# Nanobody design against a NifU C-terminal domain protein

The target is NIF system FeS cluster assembly NifU C-terminal domain-containing protein.

Target sequence: MQDKVKDVLDKVRPYLVRDGGNVELVGIEGGTVKVKLVGACAGCPHSQMTLKNGIEKILKQEIPEVTEVVAV

Starting nanobody, numbered sequentially along the chain: QVQLVESGGGLVQAGGSLRLSCAASRRDSITRYDAWFRQAPGKEREFVAKIRLIEPSITYGDSVKGRFTISRDKGKNTVYLQMDSLKPEDTAVYYCAALYYIIRGFVVTLEDYWGQGTQVTVSS

Computed backbone of the complex, before any changes:
């Protein structure tokens, strides 16, 4: 699962960087993917929620084993 | 707006081969999957092939399995359908379709697009 999660994040990253954000994989525990949100969204709760929800949407669609994404 | 443009259709004798291409006009979208469908006169549209974004899971319709191959150009937003061992029953209008993730301002939406179709005619 970790390799698939990394592959998805690598494909998404250019679009986040275009808009001033980024994402780092921190870890995976069961179906929970832990990420660190960086850049334009790091200091704003609304931007963090929007980015986390977008990443979660893609990961759940592409990797059925993913149940949630949390920002750390 | 994304536009899908099919090419490579035409007339071919049974046993022959054709390669269809589906090019997207927009290159800043993430493809969730690309697919081919076909519709013969008087019939309902039939699923032909699908390829996903991650760890490509490729699925074929039963009638084309082993004869058709779907692939994707990693450097371009282009999907291919290689059709070998063609039969008269493969005669149809072939449509490409794509489901995209659109990422804008960290918001992700899903949008589906269809081409206008390309005619494939297989003579006996």
């Amino acid at each position: 699962m970790q390799d698939k999660v990394k592959d998805v994040l690598d494909k998404v990253r250019p679009y986040l960087v275009r808009d001033g954000g980024n994402v780092e994989l921190v870890g995976i525990e069961g179906g929970t993917v832990k990420v660190k949100l960086v850049g334009a969204c790091a200091g704003c709760p609304h931007s963090q929620m929007t980015l986390k929800n977008g990443i979660e949407k893609i990961l759940k669609q592409e990797i059925p084993e993913v149940t949630e994404v949390v920002a750390v | 707006q994304v536009q899908l443009v099919e090419s490579g259709g035409g007339l071919v004798q049974a046993g022959g081969s054709l390669r269809l291409s589906c090019a997207a006009s927009r290159r800043d979208s993430i493809t969730r999957y690309d697919a081919w469908f076909r519709q013969a006169p008087g019939k309902e549209r039939e699923f032909v092939a699908k390829i996903r974004l991650i760890e490509p899971s490729i699925t074929y319709g039963d009638s084309v399995k082993g004869r058709f191959t779907i692939s994707r150009d990693k450097g371009k937003n282009t999907v291919y359908l290689q059709m070998d061992s063609l039969k008269p029953e493969d005669t149809a209008v072939y449509y490409c379709a794509a489901l995209y993730y659109i990422i804008r301002g960290f918001v992700v939406t899903l949008e589906d697009y269809w081409g206008q179709g390309t005619q494939v005619t297989v003579s006996s």

Every structure and every effect on binding described here is computed rather than measured.

## The target helix from G54 to E62

The first candidate, V108W in CDR3, is predicted to bind far worse than the starting design. Binder V108 rests against target G54 and I58, whereas the tryptophan variant has no reliable docked position. The indole is probably too large for this spot on the helix.

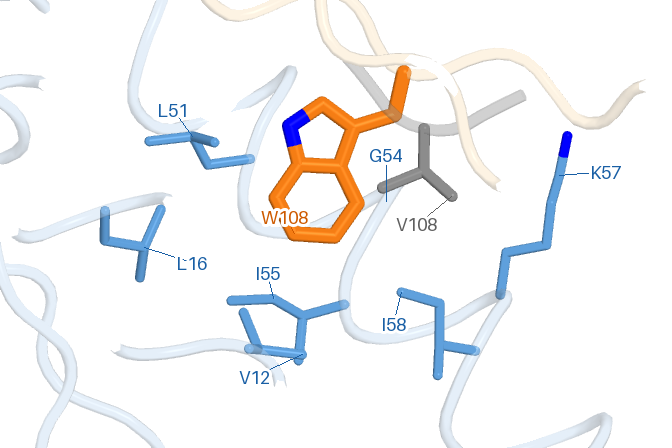
V108W near target G54 and I58, with the old side chain gray, the new one orange and target residues blue. Throughout, dashed lines are the polar contacts of just the one model drawn; the discussion ignores those that don't recur across predictions.

The R32S variant is a much stronger predicted binder and becomes the best design so far. In CDR1, arginine contacts target Q61 and forms a salt bridge with E62; serine simply hydrogen-bonds to E62. Binder L53, F106 and L110 gain contacts, suggesting that the smaller residue lets the loops settle more closely.

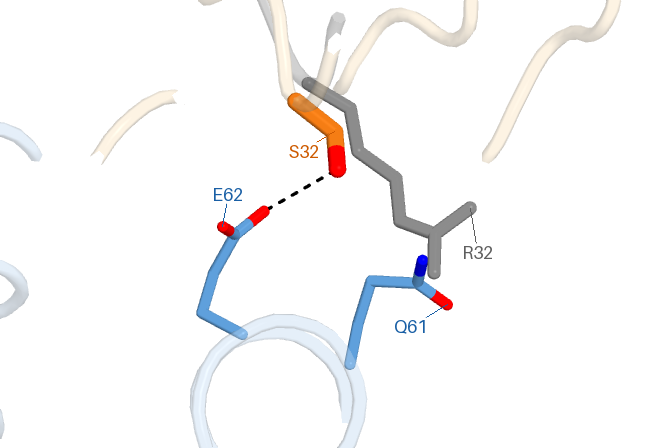
R32S beside target Q61 and E62.

## CDR1 and CDR2 around target K11 and E62

Modelled engagement of the target by the L53W variant wanes. Binder L53 lies against target K11 and E62 and makes a backbone hydrogen bond to K11. Tryptophan keeps no stable contact, perhaps because its ring cannot fit there.

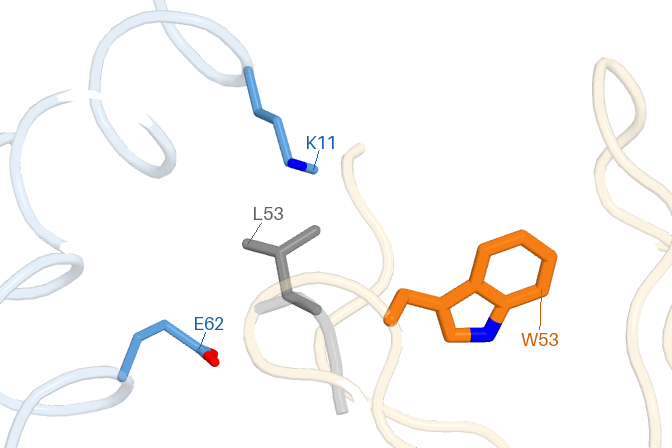
L53W beside target K11 and E62.

With S32K/R52Y/L53A/R104H, predicted binding worsens sharply. Binder S32, R52 and L53 all contact target E62 beforehand, while R104 only grazes D19. The variant cannot be placed with confidence, and no single swap can be blamed.

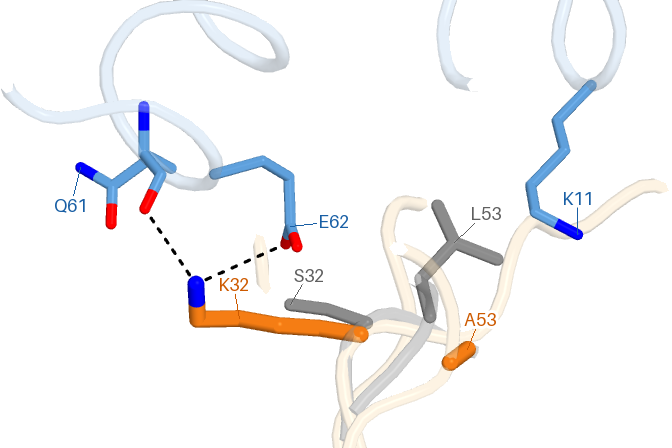
S32K and L53A near target K11, Q61 and E62.

The S32T variant is a far weaker predicted binder than the best design so far. Threonine keeps the hydrogen bond to target E62, but binder L53, F106 and V108 lose contacts. The added methyl group may crowd a tight site and shift the loops.

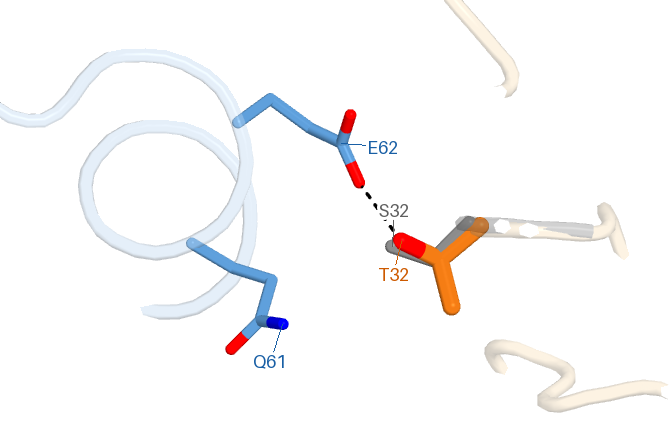
S32T beside target Q61 and E62.

Computed engagement by I30F/L99N/Y101M/I103F falls steeply. The new phenylalanines both reach target V12 and Y15, and N99 hydrogen-bonds to Q61. Binder M101, however, keeps only target I58, giving up the tyrosine's contact with Q61 and hydrogen bond to E62. That loss may contribute, though it is not isolated.

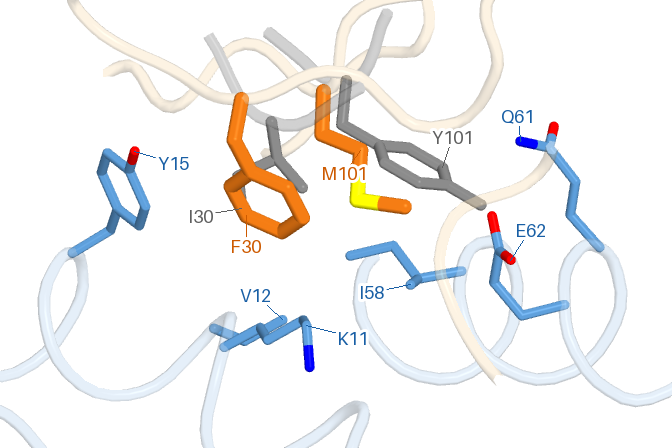
I30F and Y101M among target K11, V12, Y15, I58, Q61 and E62.

For S32H/I54V, predicted binding is much worse. Histidine hydrogen-bonds to both target Q61 and E62, while the shorter valine loses isoleucine's contacts with target K4 and V8. The extra polar contact apparently cannot offset crowding at 32, lost packing at 54, or both.

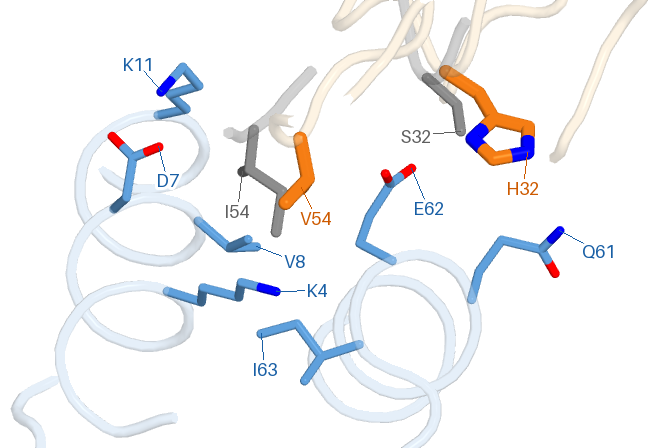
I54V and S32H near target K4, V8, Q61 and E62.

The R52M/Y101F variant is a weaker binder in the model. Methionine cannot replace binder R52's hydrogen bond to the target E62 backbone. Phenylalanine preserves the ring contacts with target I58, Q61 and E62 but lacks the hydroxyl that bonds to E62. Both swaps thus strip hydrogen-bond donors from around this acidic residue.

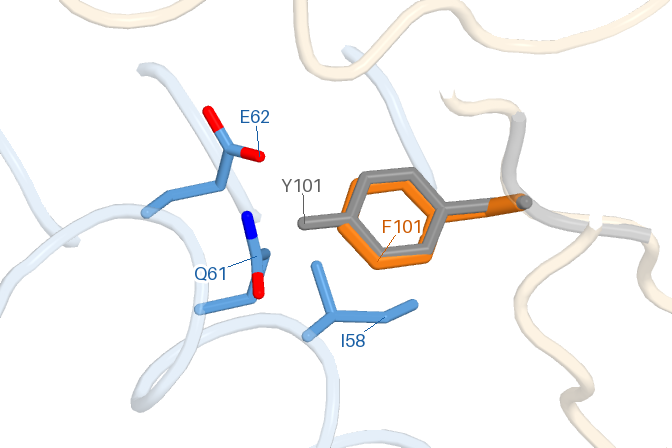
Y101F beside target I58, Q61 and E62.

## The CDR3 tip and the interface rim

Predicted engagement by L53V/I102Y/R104H/F106G drops heavily. Binder F106 nestles among target L16, D19, G21, T50 and L51, a largely nonpolar site that glycine leaves nearly empty. V53 only brushes target K11, and binder positions 102 and 104 make little contact either way. The missing ring is a plausible main cause.

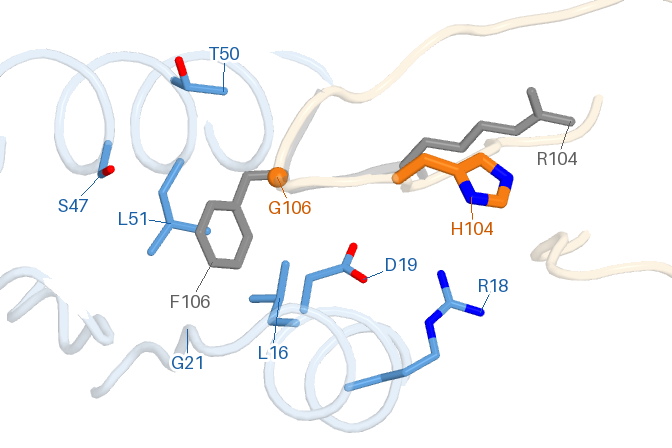
F106G and R104H near target L16, D19, G21, T50 and L51.

With E55V/L110V, predicted binding improves, and this candidate becomes the best design so far. Binder V55 lies against target K4, which glutamate hardly reached, probably using the lysine's hydrocarbon stem. V110 keeps target K57 but releases Q61. Binder R52 gains a salt bridge to E62, while L53 loses its contacts. The benefit cannot be assigned to either swap.

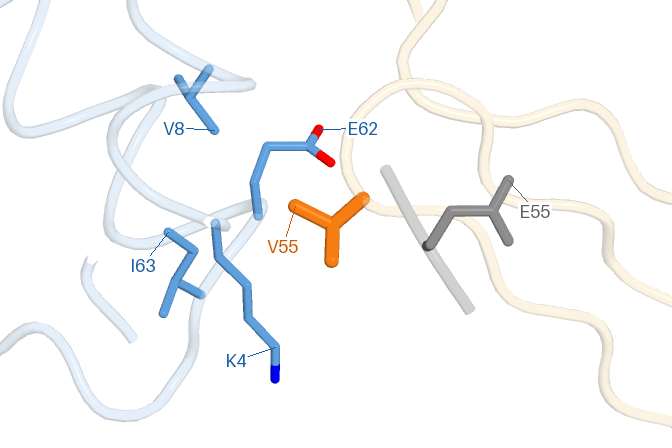
E55V near target K4, V8, E62 and I63.

The S29Y/I30M/Y101W/F106W variant is a weaker predicted binder. Binder position 29 still only skims target Y15, M30 extends to I58, and W101 retains a hydrogen bond to E62. W106 trades target A40 and C41 for G39, and binder V107 and V110 lose contacts. The larger rings may displace CDR3.

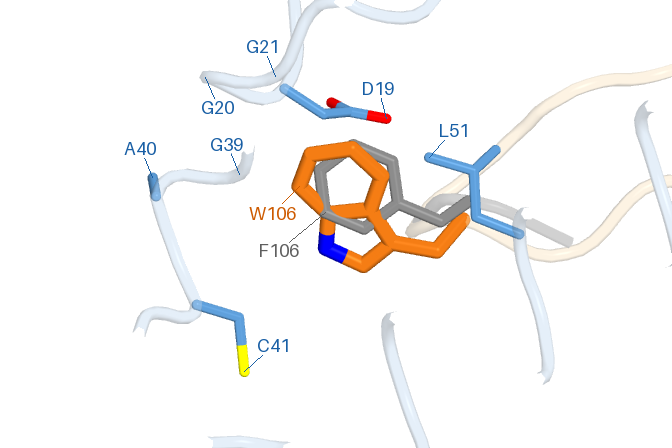
F106W among target D19, G21, G39, A40, C41 and L51.

## The polar cluster at target Q61 and E62

Modelled engagement by S32T/R52K/Y101F/R104N wanes greatly. Binder T32 and F101 make no hydrogen bond to target E62, and K52 bonds to its backbone instead of forming arginine's salt bridge. Binder position 104 stays peripheral. These conservative swaps together appear to dismantle the network around the carboxylate.

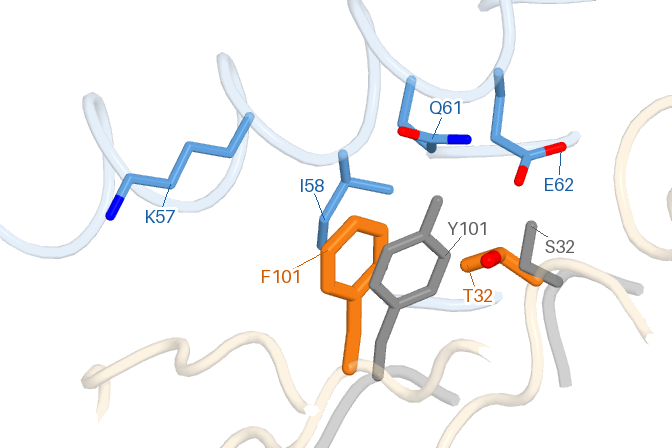
Y101F and S32T near target K57, I58, Q61 and E62.

For S32L/R52L, computed binding is far worse. Leucines can supply neither binder S32's hydrogen bond nor R52's salt bridge to target E62, and the model finds no dependable binding arrangement. Nonpolar groups would likely leave that charge without its partners.

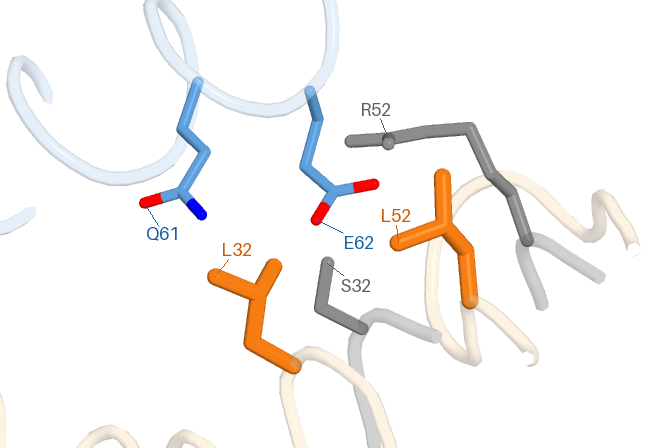
R52L and S32L beside target Q61 and E62.

The L99E/Y101W/G105F/F106L variant is expected to bind more weakly than the best design so far. Binder E99 hydrogen-bonds to target Q61, and F105 keeps the backbone bond to D19. W101 reaches target V8 and V12 but no longer hydrogen-bonds to E62, nor does binder S32. L106 loses target A40, C41 and L51. Either loss could matter.

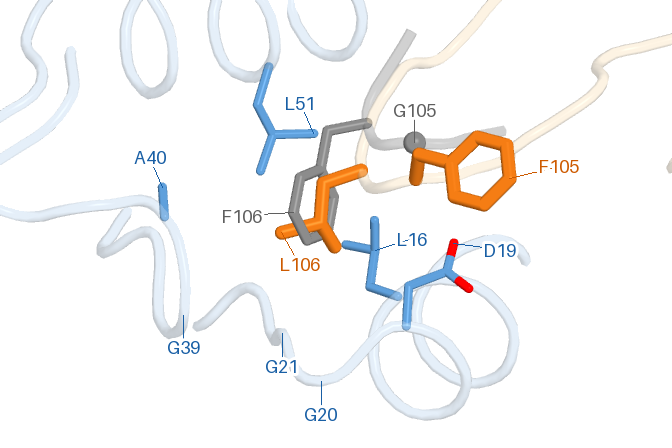
F106L and G105F near target L16, D19, G21, A40 and L51.

## The surface around target Y15 and D19

Predicted engagement by the I103Y variant persists about unchanged, and the swap is not kept. Tyrosine adds target L16 and I58 to isoleucine's contacts with V12 and Y15. Backbone hydrogen bonds from binder 103 to target R18 and from binder G105 to target D19 disappear, perhaps cancelling the gain.

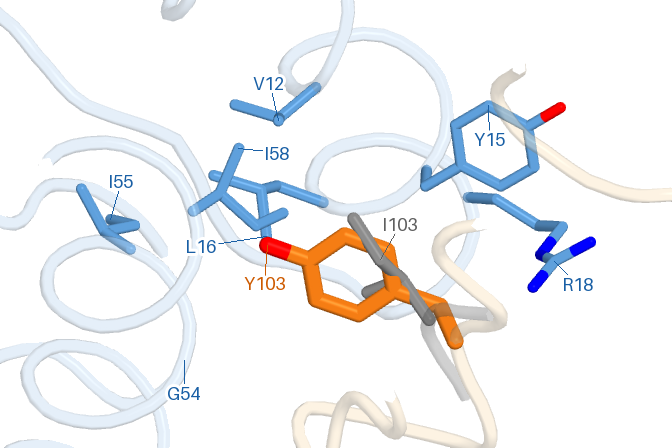
I103Y among target V12, Y15, L16, R18 and I58.

With S29Y alone, predicted binding holds, and the best design so far stays as it is. Both side chains only graze target Y15, so the ring seems to find little to bury against.

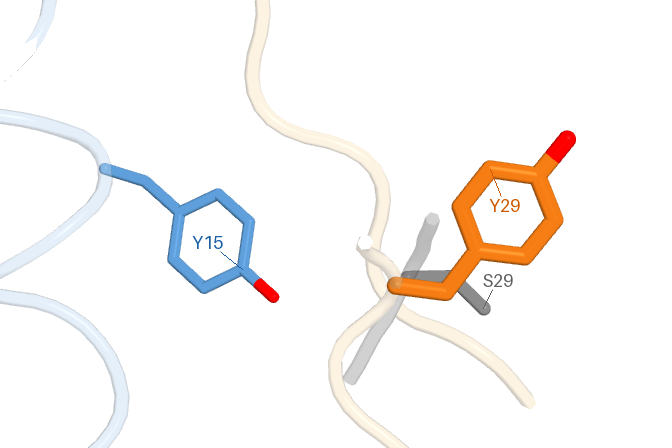
S29Y beside target Y15.

The L99N/Y100V/I103Y/V107R variant is a stronger predicted binder and becomes the best design so far. Binder N99 turns a nonpolar contact with target Q61 into a hydrogen bond, and S32 and Y101 now bond to Q61 too. Y103 again spans target V12, Y15, L16 and I58. Binder position 100 has no stable contact, and R107 loosens valine's contact with target T50. Since I103Y alone is neutral, the gain probably involves the other swaps, perhaps through the Q61 network.

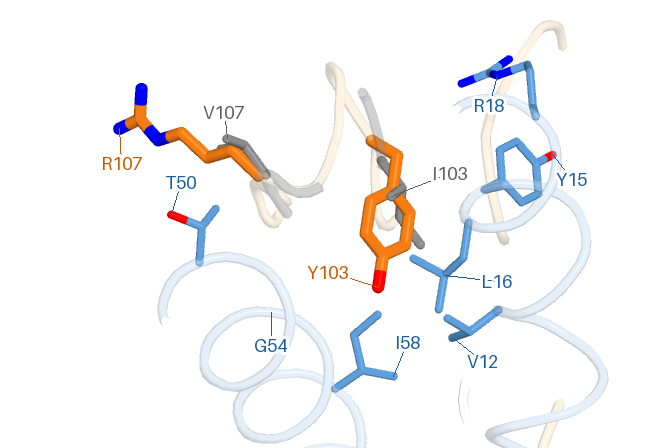
I103Y and V107R near target V12, Y15, L16, T50 and I58.

Computed engagement by D28R/S29P/V55Y/Y103T declines sharply. Binder R28 loses aspartate's salt bridge to target R18 and may be repelled by it. P29, which has no backbone NH, loses the hydrogen bond to target Y15. T103 vacates the nonpolar patch that tyrosine covers, while Y55 still contacts target K4. The individual costs are not separated.

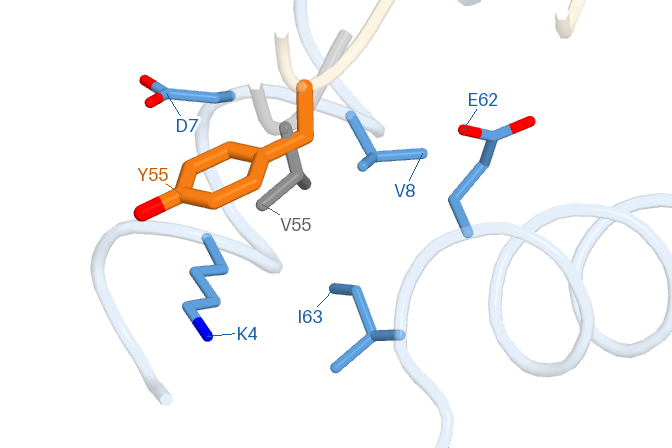
V55Y near target K4, V8 and E62.

For G105R, predicted binding worsens. Like glycine, arginine scarcely touches target D19, and no salt bridge forms. Binder Y103 shifts toward D19 and away from target V12 and I58, which suggests that replacing the flexible glycine reshapes the loop.

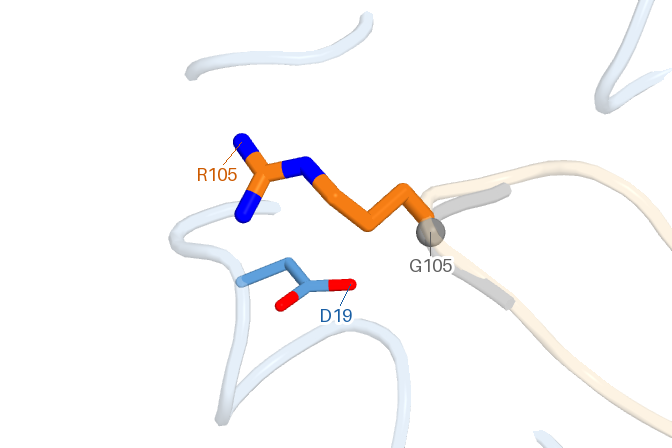
G105R beside target D19.

## The assembled interface

The best design overall carries R32S/E55V/L99N/Y100V/I103Y/V107R/L110V. It is predicted to bind far better than the start, with a confidently modelled interface.

Final sequence: QVQLVESGGGLVQAGGSLRLSCAASRRDSITSYDAWFRQAPGKEREFVAKIRLIVPSITYGDSVKGRFTISRDKGKNTVYLQMDSLKPEDTAVYYCAANVYIYRGFRVTVEDYWGQGTQVTVSS

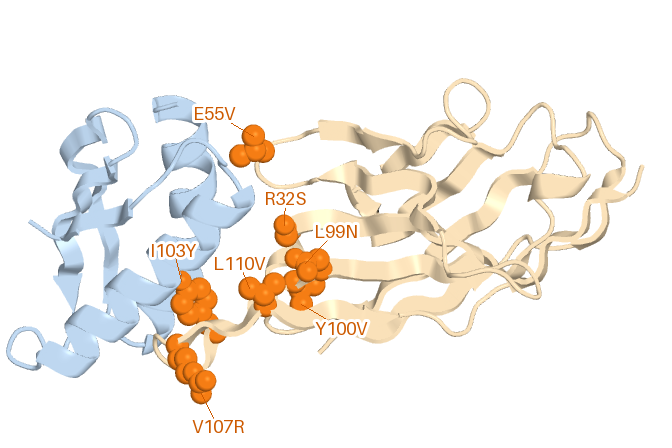
The final complex, with the target pale blue, the binder pale orange and side chains that differ from the start as orange spheres.

## What the target wants from a binder

The predictions favor hydrogen-bonding partners around target Q61 and E62. The clearest preference is for a small serine at binder position 32, where arginine and even threonine do much worse. Binder R52, N99 and Y101 complete this network, although the evidence for them comes from combined swaps.

Elsewhere, the models favor nonpolar side chains sized to their sites. Binder I30 and isoleucine or tyrosine at 103 cover target V12 and Y15, and binder F106 sits among target D19, G21, T50 and L51. A compact V108 suits target G54 and I58. At the rim, binder I54 and V55 meet target V8 and K4, and an acidic D28 complements target R18.

The predictions argue against tryptophan at binder 53 or 108 and arginine in place of G105. Candidates that remove donors around target E62 or shrink F106 also fare worse. Extra contacts are not enough when they come at the expense of those the neighbouring residues already make.